Engineer: A tryptophan on a strand, with arginines nearby, marks this site on an SRPBCC family protein.

The target is: MRIETTRDFQRPRARVLAAFRDPGRFSEVMQKFGIASRLAHTQPVPRWDCAVTWRNEPRQFTARLEEVTENEAMHLDVASTLASAGIALDFYDLPDGGCRVIARADVTAHTMMAKLALQSLRLVRGKAEGQLNRMIHAFGRPKV

The starting 64-residue minibinder is: EVTEEELKELKKLIRFAKENGKTSLYEVLKAVLKMIEDDDDDDDDPDKRMKVYLRLFVLDPDDQ

In silico complex, binder last:
Amino acid sequence: MRIETTRDFQRPRARVLAAFRDPGRFSEVMQKFGIASRLAHTQPVPRWDCAVTWRNEPRQFTARLEEVTENEAMHLDVASTLASAGIALDFYDLPDGGCRVIARADVTAHTMMAKLALQSLRLVRGKAEGQLNRMIHAFGRPKV
Amino acid sequence: EVTEEELKELKKLIRFAKENGKTSLYEVLKAVLKMIEDDDDDDDDPDKRMKVYLRLFVLDPDDQ
């Protein structure tokens, strides 16, 4: 499943990039969405062990964030044994001095159960794009 | 927009998951149905909708 969203910030691109590079911001955003996270290592790129509690059990997945083109593009990989998502993030200058972030996610199911769940999630693609937009906003917003 | 045919197929899949004890899949499919019905937003918890999408990564393994 492929989804795309665009988020504009009234902050310079360098400021938005700095927010996305901050491992503390990742932890803050995960906490906002009820996701436990622990930074596992920073080399060669930052990687987090993530968990949600569902049906009274902790359930794990991983995330890694790589700046694939300096000052221009990042890639966030989210994965479990059931599914993976690759999220390409592109950062552009706006004429008013702001920044545009374009996020493109590609979600792949690795099991029959995940395929069935993913088939149903396609029916709400627009709502999924909205949630990706909210996550991107939380990453790039000014520090409170 | 979700078609009438797509909605029928979703409801068939919900029944399949329930009848075959695929509880984690069933819960995801029911949450999708609720999103399609698009009633008043009684789910005001800001992280609740995000958790539905994340459940794709954390389903119960196939046990049949």

Analyst: Every structure and outcome here is a prediction, with no measurement behind it.

Engineer: Binder F57, in helix 3, rests against target V78, A83, S84 and A85. What happens to affinity with F57->M?

Analyst: Predicted affinity falls. Methionine keeps the backbone hydrogen bond to target S80 but trades A85 for A79. A flexible chain probably fills this pocket less well than a phenyl ring.

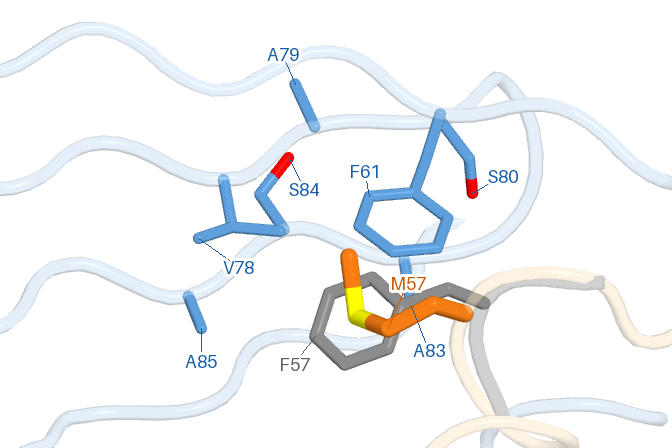
F57->M near target V78, S80 and A85, with the old side chain gray, the new one orange and target residues blue. Throughout, dashed lines are the polar contacts of just the one model drawn; the text counts only contacts that most of the models share.

Engineer: Binder I36, in helix 2, touches target L123. How does I36->Y look for binding?

Analyst: Poor; modelled binding deteriorates. Tyrosine only grazes target L123 and V124, suggesting that the ring fits less snugly, despite new backbone hydrogen bonds to target K127 nearby.

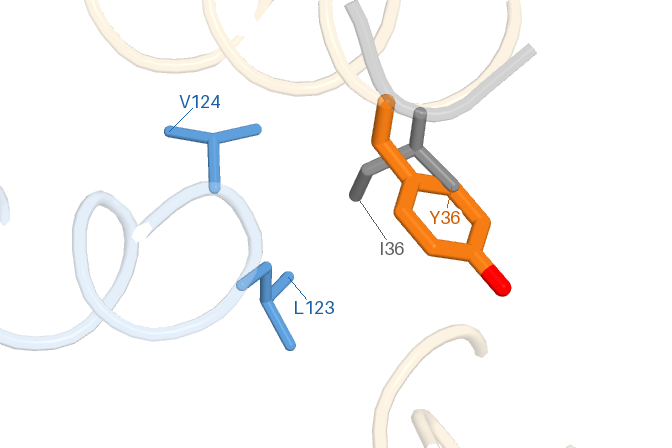
I36->Y beside target L123 and V124.

Engineer: Binder L56, in helix 3, sits among target A83, A114, L118 and L121, while D62 in the tail brushes target M113. Does the variant with L56->F and D62->K bind more tightly?

Analyst: No; predicted binding is weaker. Phenylalanine adds target V107 and A117, lysine finds no lasting partner, and binder V58 loses its backbone hydrogen bond to target R59. The ring may crowd its neighbours, but either replacement could be responsible.

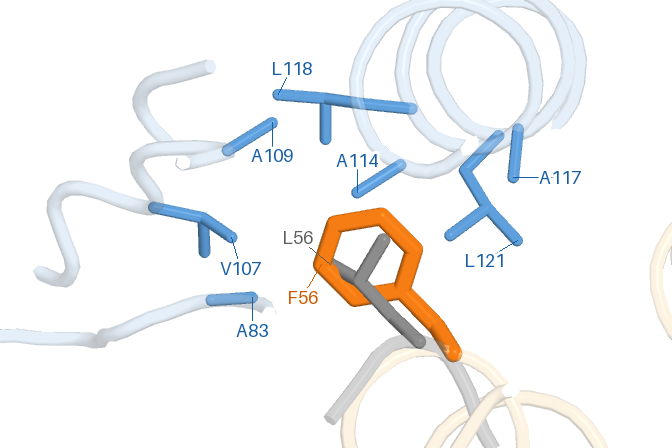
L56->F among target V107, A114, A117 and L121.

Engineer: Binder L10, in helix 1, leans on target L123. Does L10->P disrupt association?

Analyst: Yes, severely, in the prediction. Proline still touches L123, so the likely cost is to the binder's helix, where proline cannot donate a backbone hydrogen bond.

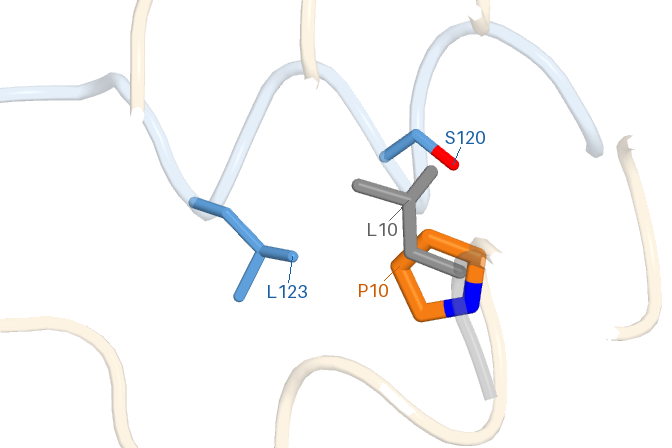
L10->P near target S120 and L123.

Engineer: Binder D47, early in helix 3, meets target F33. Would D47->Q be preferred over the working design?

Analyst: No; neither is predicted to bind better. Glutamine keeps F33 and adds target G34, apparently to little effect. D47 stays.

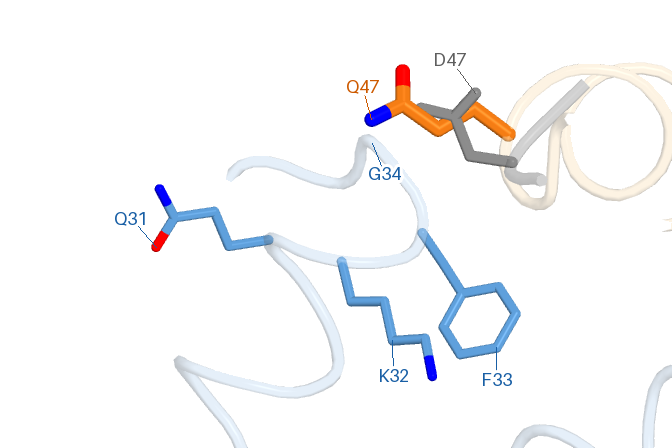
D47->Q beside target F33 and G34.

Engineer: In helix 3, binder Y53 contacts target L121, A128 and Q131, hydrogen-bonding to the A128 backbone. Binder V58 lies against target W54, the tryptophan, and R59. Would ordering Y53->M with V58->E give me a better binder?

Analyst: No, a far worse one is expected. Methionine retains only A128, and glutamate leaves W54 for target V52. Binder S24 also loses its W54 contact, and E27 its hydrogen bond there. Looser packing at both positions may explain it, though the replacements are not separated.

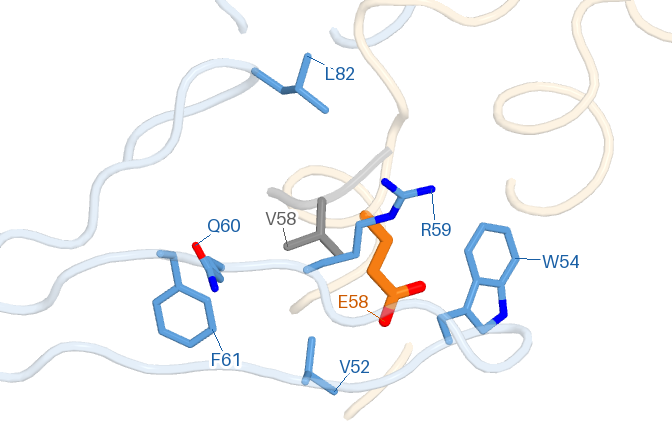
V58->E near target V52, W54 and R59.

Engineer: Back to binder F57, in its pocket by target V78 and A85. What does F57->N do to affinity?

Analyst: Computed affinity falls steeply, and no reliable bound arrangement emerges. A small polar amide presumably cannot replace the ring's hydrophobic packing.

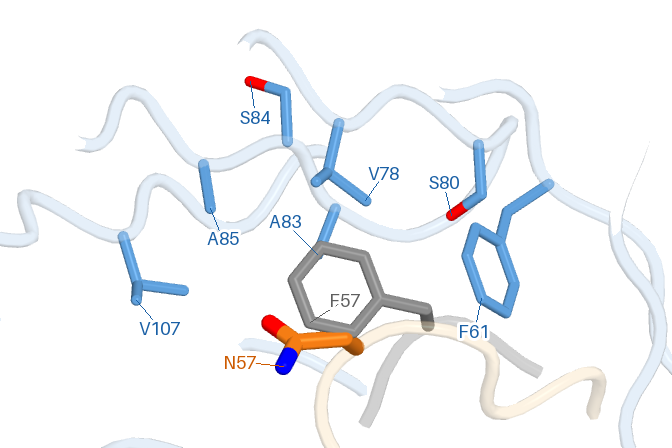
F57->N with target F61, V78 and A85.

Engineer: And how does F57->Y look in that same pocket?

Analyst: Very poor; predicted binding deteriorates sharply. The binder cannot be placed with confidence, so contacts offer no explanation. Perhaps the pocket has neither room nor a partner for the hydroxyl.

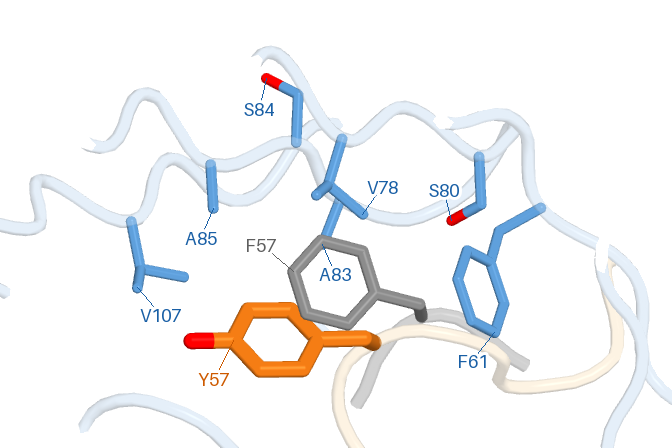
F57->Y with target F61, V78 and V107.

Engineer: Binder S24, in helix 2, touches target W54. Does the S24->D variant bind more tightly than the working design?

Analyst: Yes, it is predicted to. Aspartate keeps W54 and forms salt bridges with target R55 and R59, while binder D60 gives up its own. The helix may present a negative charge to these arginines better than the tail does. The working design now carries D24.

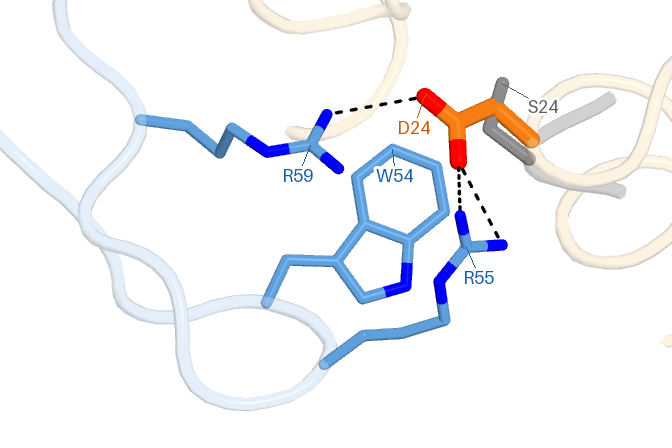
S24->D beside target W54, R55 and R59.

Engineer: Binder V52, in helix 3, only skims target L121. Does V52->S disrupt association?

Analyst: Yes, modelled association suffers. Serine makes no persistent target contact, and binder Q64 loses its hold on target L82 and T111. Valine may support the binder's own hydrophobic packing.

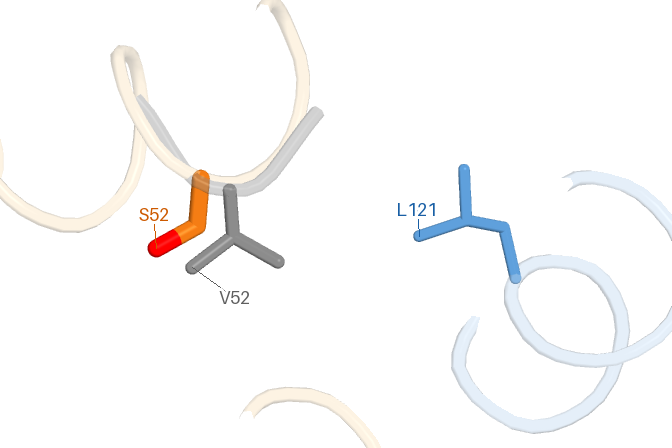
V52->S near target L121.

Engineer: Binder L59, just past helix 3, contacts target W54, L82 and A114. Would L59->M be preferred?

Analyst: No, the working design is expected to bind better. Methionine adds target M113 and A117, but binder E27 loses its hydrogen bond to W54 and its salt bridge with target R55. Those losses plausibly outweigh the extra packing.

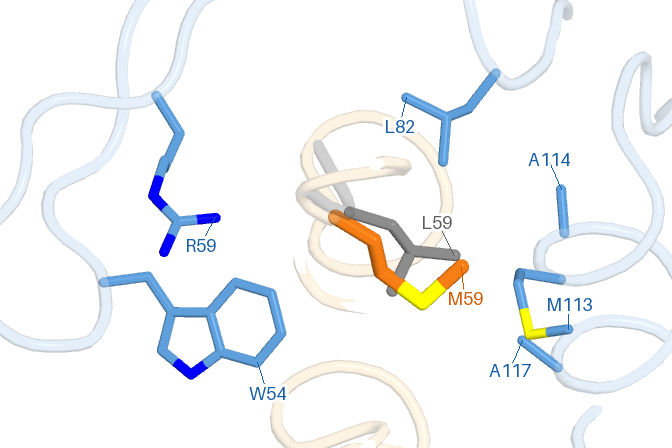
L59->M among target W54, L82, M113 and A117.

Engineer: Binder P46, at the start of helix 3, rests on target F33 and R134. Would P46->Q give me a better binder?

Analyst: No, an equivalent one by prediction. Glutamine gives up F33 but hydrogen-bonds with target R134 and, through backbone, Q131. The exchange seems even, and the working design is unchanged.

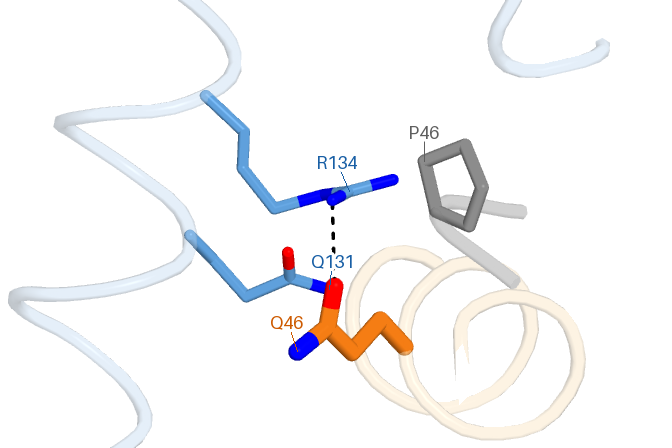
P46->Q near target Q131 and R134, with the old binder laid onto the new pose.

Engineer: Binder Y53 now touches target L121, K127, A128 and Q131. What happens to affinity when Y53->L accompanies P46->Q?

Analyst: Predicted affinity rises. Leucine keeps L121, A128 and Q131 without tyrosine's hydrogen bond. Binder Q46 hydrogen-bonds with target Q131 and R134, and binder D47 gains a salt bridge to R134. Since P46->Q alone is neutral, leucine probably makes the difference, perhaps by letting the helix settle, though it may need Q46. Both join the working design.

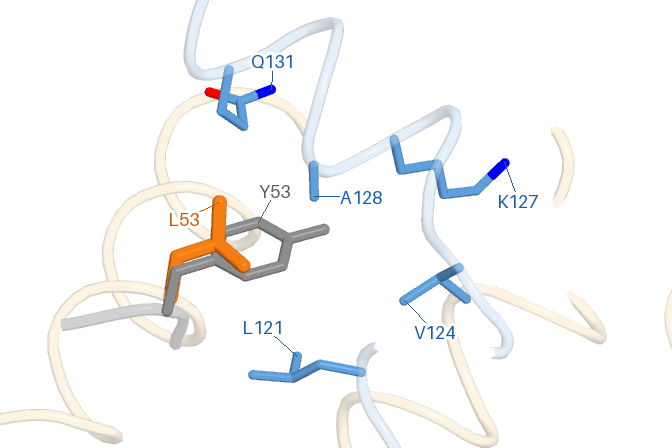
Y53->L among target L121, A128 and Q131.

Engineer: Binder L53 occupies that patch, while terminal Q64 contacts target L82, T111 and M113, hydrogen-bonding to T111. How does L53->R with Q64->S look?

Analyst: Very poor; computed binding deteriorates greatly, leaving no trustworthy pose. I suspect the charge placed against target L121 and A128, but serine's share is unknown.

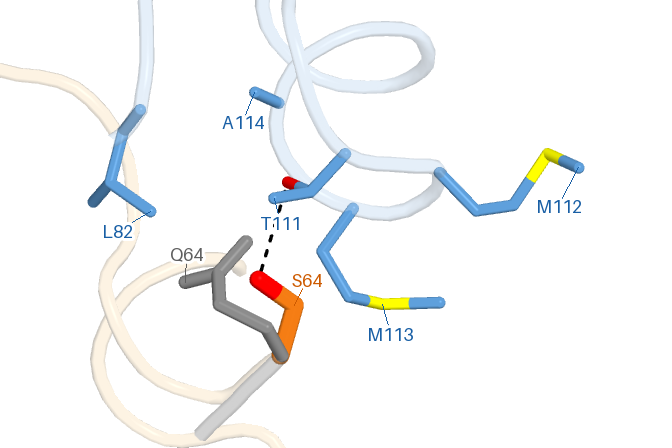
Q64->S with target L82, T111 and M113.

Engineer: Binder V52 still just grazes target L121. Does V52->S tighten binding in this working design?

Analyst: No; predicted binding is much weaker. Serine again has no stable target partner, binder Q46 loses its backbone hydrogen bond with target R134, and Q64 slips off target L82. That again suggests a structural role for valine.

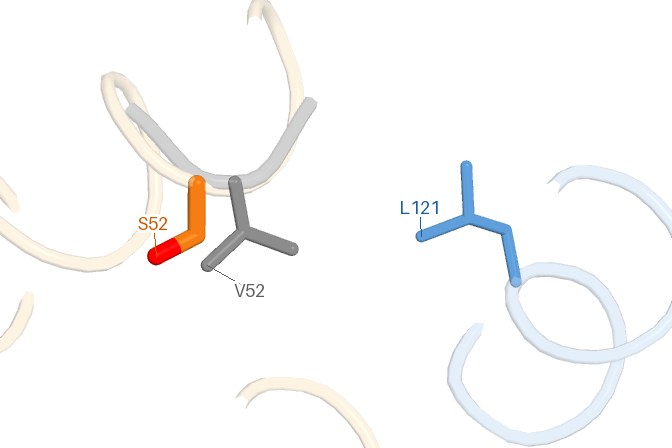
V52->S beside target L121.

Engineer: Binder D24 touches target W54 and pairs with R55 and R59, while binder F57 fills the pocket by target V78 and A85. Does D24->E with F57->L disrupt association?

Analyst: Yes, heavily, in the model. Glutamate keeps the R59 salt bridge but loses that with R55. Leucine retains the backbone bond to target S80 yet packs only against A83. An underfilled pocket and an overlong acid could both contribute.

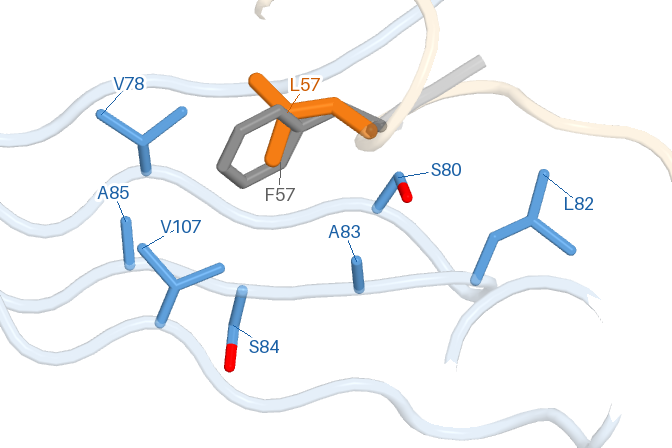
F57->L near target V78, S80, A83 and A85.

Engineer: Which design comes out best?

Analyst: The one carrying S24->D, P46->Q and Y53->L, predicted to bind far better than the start, with a confidently modelled interface.

Its sequence is: EVTEEELKELKKLIRFAKENGKTDLYEVLKAVLKMIEDDDDDDDDQDKRMKVLLRLFVLDPDDQ

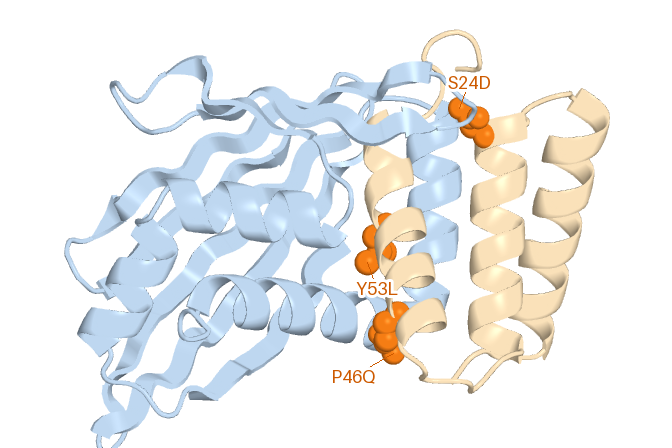
The final complex, with the target pale blue, the binder pale orange and side chains that differ from the start as orange spheres.

Engineer: So what does this target want from a binder?

Analyst: The predictions favor closely fitted hydrophobic side chains along binder helix 3: phenylalanine at 57 for the pocket by target V78 and A85, and leucine at 53, alongside Q46, against target L121 and A128. Binder L56, V58 and L59 are best retained, though the evidence for the first two comes from paired replacements. Around target W54, R55 and R59, the predictions favor acidic partners, binder D24 and E27.

They also favor keeping binder L10 and I36 against target L123, and binder V52 despite its slight contact. They disfavor proline at 10, serine at 52, probably charge at 53 or 58, and every alternative tried at 57, even tyrosine. Reaching more target residues does not by itself improve predicted binding, especially when neighbouring hydrogen bonds and salt bridges are lost.